The target is a transporter from Sulfurimonas, or possibly one domain of it: MSTITAKVAAIQTVQNLHVVHFTCNESTLGMMSLELPKALTRNTEVLLTCKPTAIAIAKNLQGELSHANQLHVMVHSIEVGELLSVVVLQFHDDILESIITSDSLKRMQLHVGESVIALIKSSDLSLKEILS

The starting binder is an antibody Fv, numbered sequentially along each chain: VH: QVQLVQSGAEVKETGESLNISCKVSGNNSDDLSASWVRQMPGNGLEWMGRIKPSAGLLNYRPSFQGHVTISADKSTSTAYLQWRSLKASDTAMYYCARLEVEKNKSTGQFVDVFIWGQGTMVTVSS VL: EIVMTQSPLTLPVTPGAPASISCRSSQSLDYLPYGRYLDWYLQKPGQSPQLLIYLVSNRLSGVPDRFSGSGSGTDFTLKISRVEAEDVGVYYCMQEGYYVDFGQGTRLEIK

Predicted starting complex, target first:
Amino acid sequence: MSTITAKVAAIQTVQNLHVVHFTCNESTLGMMSLELPKALTRNTEVLLTCKPTAIAIAKNLQGELSHANQLHVMVHSIEVGELLSVVVLQFHDDILESIITSDSLKRMQLHVGESVIALIKSSDLSLKEILS
Amino acid sequence: QVQLVQSGAEVKETGESLNISCKVSGNNSDDLSASWVRQMPGNGLEWMGRIKPSAGLLNYRPSFQGHVTISADKSTSTAYLQWRSLKASDTAMYYCARLEVEKNKSTGQFVDVFIWGQGTMVTVSS
Amino acid sequence: EIVMTQSPLTLPVTPGAPASISCRSSQSLDYLPYGRYLDWYLQKPGQSPQLLIYLVSNRLSGVPDRFSGSGSGTDFTLKISRVEAEDVGVYYCMQEGYYVDFGQGTRLEIK
């Protein structure tokens, strides 16, 4: 469900720490990992994933954030719960789910069709599958 | 493709308990969510409630609150609809349904589509 | 809850003739922050419901162009320009928000 199709652009390694850069529809993504499959090389196509609770949503962003992944997305749908709500986000041809508190949903006045920023730390982005 | 397969038809008596199931399979089987819809004989569709365990969502239509229990088992990708004590008025077809986000190939637009199970006929004799 | 009221509840139609089904919501569906607009479903005899029209007027891929949807606010319409035998079934309008609210259904019959 929450997956992003991307292509490896670069891999930087110091000892067992890897920082992988990807391209996705002219956007760049960053992933930090302590383990990588050996098959992962430049130009490899992959599916990336992120836990819905680790995807933050920002509106009217001011200043700088350390989140490596700042994705311009559209709110596709919202599932409202008593304590938590699911915000379904469209990123190009991919769908992401963000779980936030219902209080935050209300405070931010999020609505369907709105353009927002999805924030994902490089340590919260993971490799799900190698495609090619 | 996501598929919903429901348990078989049930013939029960008033006062008995019942648990019917809906197994979700396909690309999204690890993201279990389901709605239950009742269709009484000769009548329309009535949404009963939904569950999404990953987000802690469990919503009931008020008229069904307390009469049925909706639950899910993530390890088996199965949603359940349960009665503690059946009434004759529970005689109906019960569908599970799952909302999927699909892309319309001709427009590029994302569409919310319910994918339905085959239904479970429940007959309760007084 | 949003109450969805369909009319007529039974619609007998001569083959080849047009058909029109009305759906009225108890509150405007415009500008719902969390709600989806209006969809139309068809339940053919002995089958599970299937989506025909989403977001008021958009046909799902594979739905014949004789089906069209329109409306806004509280009033919505499904039209079939030329009814065929395979169109027999019960048509439901539906709105999703906190609840999923169906109309009562319109049973289309060939007379």
């Amino acid at each position: 469900m929450s997956t992003i199709t991307a292509k490896v652009a670069a891999i930087q390694t110091v000892q067992n720490l890897h920082v992988v850069h990807f391209t996705c529809n002219e956007s760049t993504l960053g992933m930090m990992s302590l383990e990588l499959p050996k098959a992962l090389t430049r130009n490899t196509e992959v599916l990336l994933t992120c836990k819905p609770t680790a995807i933050a949503i920002a509106k009217n962003l001011q200043g700088e954030l350390s989140h490596a992944n700042q994705l311009h997305v559209m709110v596709h749908s919202i599932e409202v719960g008593e304590l938590l709500s699911v915000v379904v986000l469209q990123f190009h041809d991919d769908i992401l789910e963000s779980i936030i508190t219902s209080d935050s949903l209300k405070r931010m006045q999020l609505h369907v069709g709105e353009s927002v920023i999805a924030l994902i730390k490089s340590s919260d982005l993971s490799l799900k599958e190698i495609l090619s | 493709q996501v598929q919903l397969v429901q348990s078989g038809a049930e013939v029960k008596e008033t006062g008995e308990s019942l648990n019917i199931s809906c197994k979700v399979s396909g690309n999204n089987s690890d993201d279990l969510s389901a709605s239950w819809v009742r269709q009484m004989p000769g009548n329309g569709l009535e949404w009963m409630g939904r569950i999404k365990p990953s987000a802690g969502l469990l919503n009931y239509r008020p008229s069904f609150q307390g009469h049925v229990t909706i639950s899910a088992d993530k390890s088996t990708s199965t949603a359940y609809l349960q009665w503690r004590s059946l009434k004759a008025s529970d005689t109906a077809m019960y569908y599970c349904a799952r909302l999927e986000v699909e892309k319309n190939k001709s427009t590029g637009q994302f569409v919310d589509v319910f994918i339905w199970g085959q239904g479970t006929m429940v007959t309760v004799s007084s | 809850e949003i109450v969805m009221t369909q009319s007529p509840l039974t619609l007998p139609v001569t083959p080849g003739a047009p058909a029109s089904i009305s759906c009225r919501s108890s509150q405007s569906l415009d500008y719902l922050p969390y709600g989806r607009y209006l969809d139309w479903y068809l339940q053919k005899p002995g089958q599970s419901p299937q989506l025909l029209i989403y977001l008021v007027s958009n046909r799902l891929s594979g739905v014949p162009d004789r089906f069209s949807g329109s409306g806004s606010g509280t009033d919505f319409t499904l039209k079939i320009s030329r009814v065929e035998a395979e169109d027999v079934g019960v048509y439901y309008c539906m709105q999703e928000g906190y609840y999923v609210d169906f109309g009562q259904g319109t049973r289309l019959e060939i007379k």

All structures and outcomes here come from computation, and none was measured in an experiment.

Can a mutant with heavy-chain F110Y and light-chain Y34A and R36N out-bind the starting design, our first reference?

Result: No, it is predicted to fall far short. In the reference, heavy-chain Phe110 lies against target Gln90, Asp93 and Ile95, light-chain Tyr34 covers target Ile78, Val80 and Leu105, and light-chain Arg36 hydrogen-bonds to target Ser77. The mutant cannot be placed reliably, so its contacts are unknown.

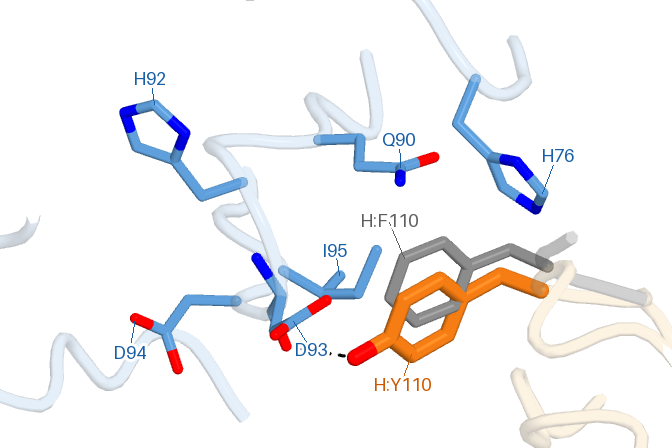
Heavy-chain F110Y near target Gln90, Asp93 and Ile95, with the old side chain gray, the new one orange and target residues blue. Throughout, dashed lines are the polar contacts of just the one model drawn; the text goes by what most predictions agree on, which may be fewer bonds.

In the model, do heavy-chain D112L and light-chain R36Q tighten or loosen the complex?

Result: They loosen it greatly. Heavy-chain Asp112 hydrogen-bonds to target His76, which a leucine side chain cannot do, and the Ser77 partner is replaced too. Disturbing these neighboring polar contacts may be the cause, but there is no trustworthy pose to check.

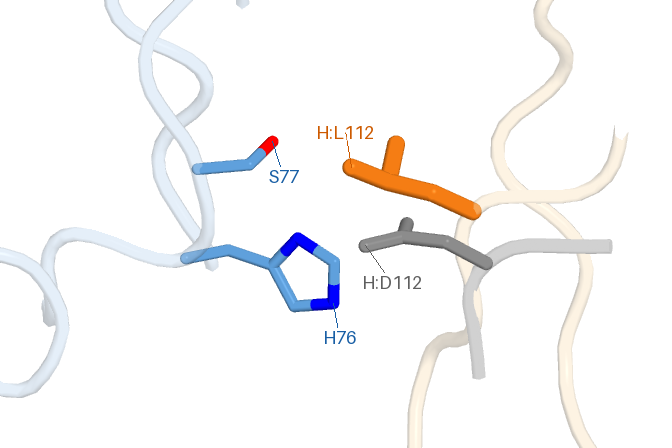
Heavy-chain D112L beside target His76 and Ser77.

Does a mutant with heavy-chain K52H and F110Y outperform the reference at binding?

Result: No, it is predicted to underperform. In CDR-H2, His52 keeps lysine's contact with target Val86 but loses the salt bridge to Glu97, as suits a shorter, mostly neutral side chain. Tyr110 keeps its packing and hydrogen-bonds to the target's Asp93 backbone. Heavy-chain Arg50 also pairs with target Glu79, yet these gains apparently do not compensate.

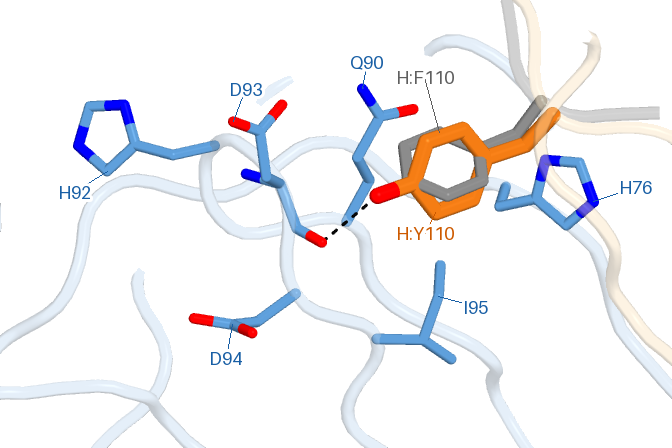
Heavy-chain F110Y near target Gln90, Asp93 and Ile95.

Would heavy-chain K52R and L57I with light-chain Y34F strengthen the binder's grip?

Result: Yes, predicted binding strengthens, and this mutant becomes the reference. Arg52 leaves target Val86 and Glu97 for a salt bridge with Glu79. Position 57 shifts from target Gly81 to Glu79, which heavy-chain Arg50 also touches. Phe34 keeps tyrosine's hydrophobic contacts without the hydroxyl. Gathering around Glu79 plausibly helps, though no edit is tested alone.

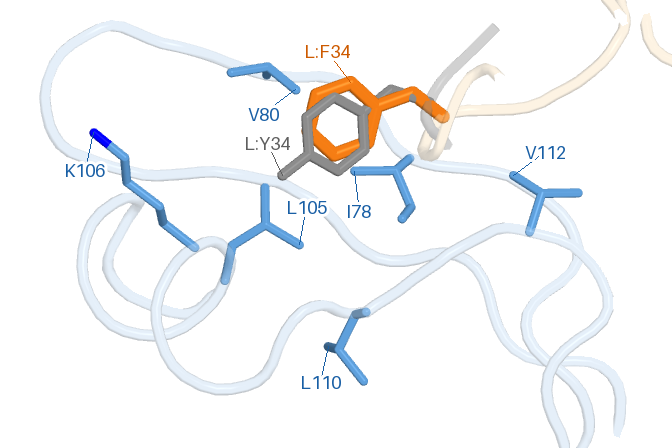
Light-chain Y34F among target Ile78, Val80 and Leu105.

True or false: with heavy-chain F110I and light-chain F34K and Y37W, the binder no longer binds as well as the reference.

Result: True, its predicted binding is far weaker. Ile110 keeps target Gln90 and Ile95 but misses Asp93. Lys34, a charge replacing a greasy ring, only grazes the target, and Trp37 loses tyrosine's hydrogen bond to the target's His76 backbone. Heavy-chain Lys103 also loses its salt bridge to target Asp93, and light-chain Pro33 its backbone bond to target Val112.

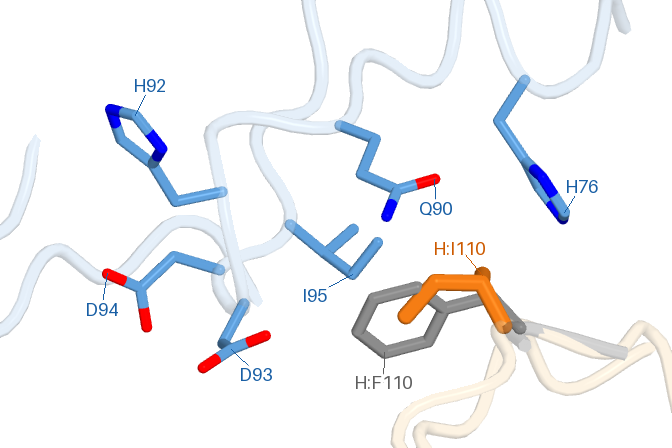
Heavy-chain F110I near target Gln90, Asp93 and Ile95.

Can a mutant with heavy-chain F110D and D112E out-bind the reference?

Result: No, the prediction falls far short and yields no dependable pose. Asp110 would put a negative charge where a ring met target Asp93 and Ile95, probably a poor match for both. Glu112 lengthens the side chain that bonded to target His76.

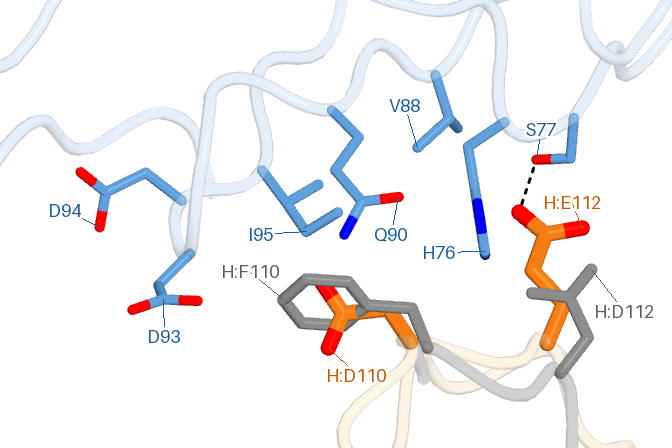
Heavy-chain F110D and D112E near target His76, Asp93 and Ile95.

Do heavy-chain V101I and D112N with light-chain Y37R tighten or loosen the modelled complex?

Result: They tighten it, and all three carry forward in the new reference. In CDR-H3, the larger Ile101 keeps target His76 and Ile95 and also reaches Val88. Asn112 retains the His76 hydrogen bond, so that bond needs no negative charge. Arg37 gives up the bond to the His76 backbone. Fuller hydrophobic packing may explain the gain.

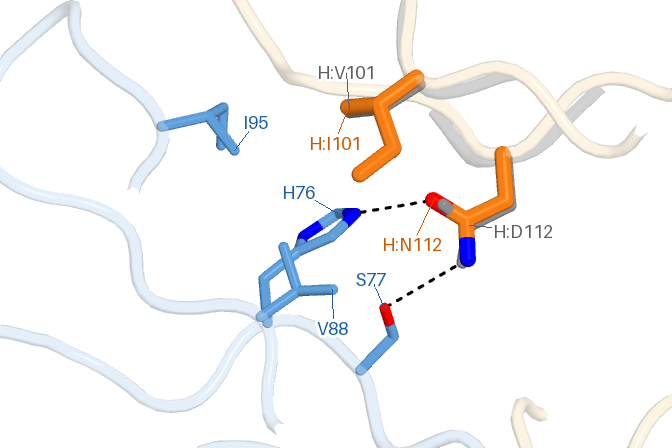
Heavy-chain V101I and D112N near target His76, Val88 and Ile95.

Does a mutant with heavy-chain R50T and N59A and light-chain F34S outperform the reference?

Result: No, it is expected to bind far less well. Thr50 scarcely reaches target Glu79, Ala59 loses asparagine's hydrogen bond to the target's Val80 backbone, and Ser34 gives up the ring's packing against target Ile78, Val80 and Leu105. Each side chain shrinks, probably leaving this stretch poorly covered.

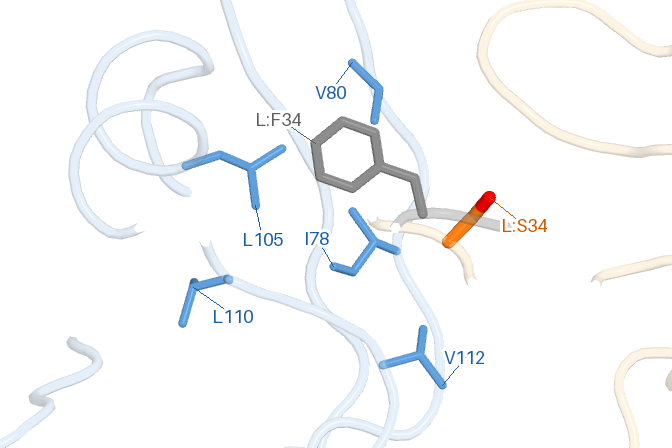
Light-chain F34S near target Ile78, Val80 and Leu105.

Would heavy-chain A55G with light-chain F34Y and Y98W strengthen the grip?

Result: No, the predicted grip weakens sharply. Without alanine's methyl group, Gly55 only brushes target Ile99 and its neighbors. Tyr34 keeps the same partners, and Trp98, in CDR-L3, adds target Gly81 to its Val80 contact. Lost packing and a more flexible loop may matter, but the contacts do not explain so large a drop.

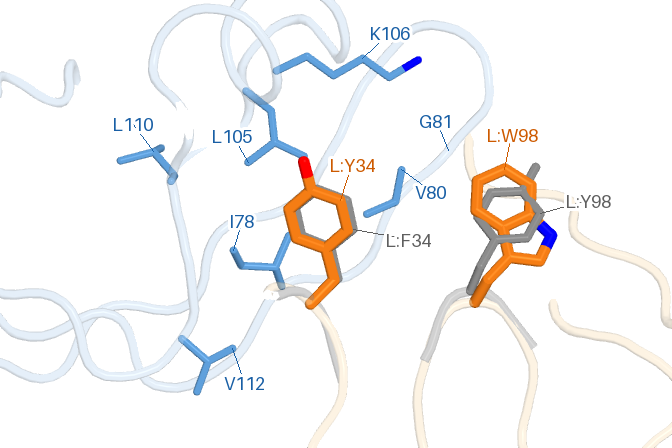
Light-chain F34Y and Y98W near target Ile78, Val80 and Gly81.

True or false: with heavy-chain F110W and light-chain Y31L, the binder no longer binds as well as the reference.

Result: False, it is predicted to bind better and becomes the reference. Trp110 keeps target Gln90, Asp93 and Ile95 and adds a hydrogen bond to the Asp93 backbone, which its ring NH can donate. Position 31 has no lasting contact before or after, making tryptophan the likelier contributor. The gain comes although heavy-chain Lys103 loses its salt bridge and light-chain Phe34 loses target Leu105.

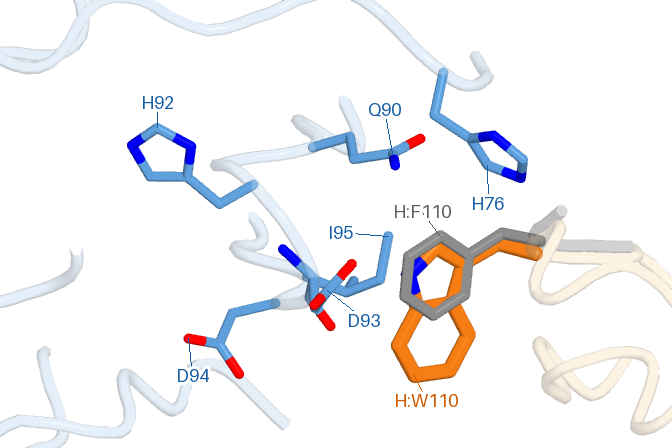
Heavy-chain F110W near target Gln90, Asp93 and Ile95.

Can a mutant with light-chain P33H and R37L out-bind the reference?

Result: No, it falls short in the prediction. Pro33, in CDR-L1, rests against target His111 and makes a backbone-to-backbone hydrogen bond with Val112. His33 keeps neither firmly, perhaps because proline's rigidity helped shape the loop. Arg37 was only skimming the target, so Leu37 has little contact to lose.

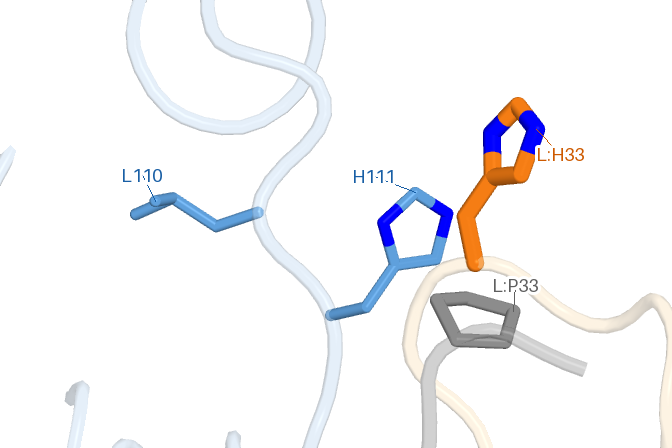
Light-chain P33H beside target Leu110 and His111.

In the model, do heavy-chain W110N and light-chain P33L and F34W tighten or loosen the complex?

Result: They loosen it substantially. Asn110 hydrogen-bonds to target Gln90 and touches Ile95, but loses Asp93. Leu33 preserves proline's contacts, while Trp34 slips off target Val80. A bigger ring does not guarantee better packing, and the losses at 110 and 34 are the likely causes.

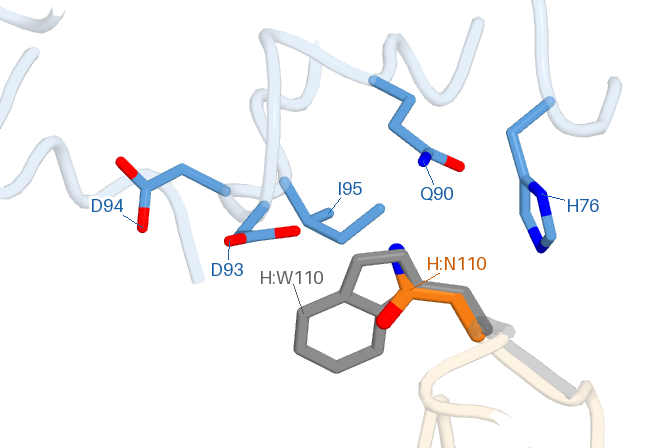
Heavy-chain W110N near target Gln90, Asp93 and Ile95.

Does a mutant with heavy-chain D30T and W110Y and light-chain F34G outperform the reference?

Result: No, its predicted binding is weaker. Position 30 makes no stable contact either way, and Tyr110 reproduces tryptophan's contacts, backbone bond included. Gly34 has no side chain to cover target Val80, and neighboring Pro33 loses target His111. The damage therefore seems to lie mainly in CDR-L1.

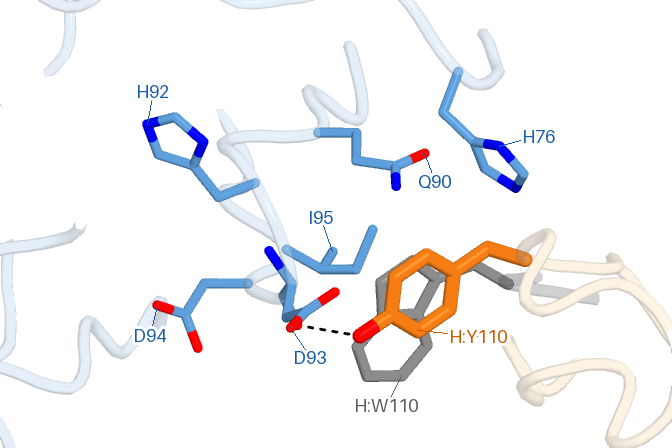
Heavy-chain W110Y near target Gln90, Asp93 and Ile95.

Would heavy-chain A55M and light-chain P33L strengthen the grip?

Result: No, the modelled grip is much weaker. Met55 keeps target Ile99 and adds Val86, but heavy-chain Arg50 loses target Glu79. Leu33 keeps the backbone bond while moving from target His111 to Ile78. The bulkier side chains may nudge the binder out of position, though the contacts leave the size of the loss unexplained.

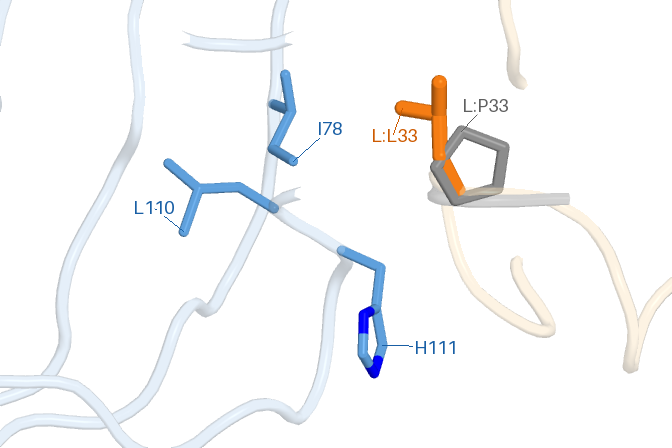
Light-chain P33L near target Ile78, Leu110 and His111.

True or false: with heavy-chain R52Y, S54T and N112Q, the binder no longer binds as well as the reference.

Result: True, it is predicted to bind far less well, and no reliable pose emerges. Tyrosine cannot replace Arg52's salt bridge to target Glu79, and glutamine may be too long for Asn112's hydrogen bonds to target His76 and Ser77. Ser54 had only a faint contact with target Ile99.

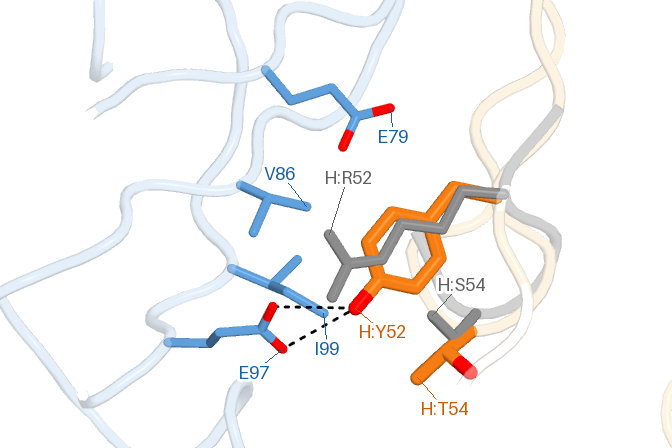
Heavy-chain R52Y and S54T near target Glu79, Glu97 and Ile99.

The best design overall combines heavy-chain K52R, L57I, V101I, F110W and D112N with light-chain Y31L, Y34F and Y37R. It is predicted to bind far better than the start, with a confidently modelled interface: VH: QVQLVQSGAEVKETGESLNISCKVSGNNSDDLSASWVRQMPGNGLEWMGRIRPSAGILNYRPSFQGHVTISADKSTSTAYLQWRSLKASDTAMYYCARLEIEKNKSTGQWVNVFIWGQGTMVTVSS VL: EIVMTQSPLTLPVTPGAPASISCRSSQSLDLLPFGRRLDWYLQKPGQSPQLLIYLVSNRLSGVPDRFSGSGSGTDFTLKISRVEAEDVGVYYCMQEGYYVDFGQGTRLEIK

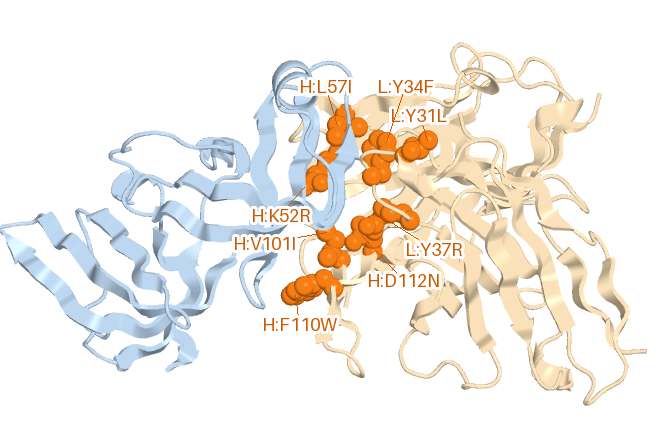
The final complex, with the target pale blue, the binder pale orange and side chains that differ from the start as orange spheres.

The predictions favor a binder that covers the target's strands with well-fitted hydrophobic side chains and a few polar anchors. On the heavy chain, they favor a large aromatic at 110, with tryptophan in the best design, against target Gln90, Asp93 and Ile95, and isoleucine at 101 against Val88 and Ile95. They also favor a short hydrogen-bonding residue at 112 for target His76 and Ser77, and Arg50, Arg52 and Ile57 around target Glu79. Heavy-chain Asn59 holds the target's Val80 backbone, and compact Ala55 meets Ile99. On the light chain, the preference is for Phe34 and Tyr98 over target Val80, and Pro33 against target His111 and Val112.

The predictions disfavor non-aromatic residues at heavy-chain 110, longer ones at 112, loss of the positive charge at 52, and glycine or methionine at 55. They likewise disfavor small, charged or oversized residues at light-chain 34 and replacement of Pro33. Every edit was tested alongside others, so each of these preferences is an inference from combinations.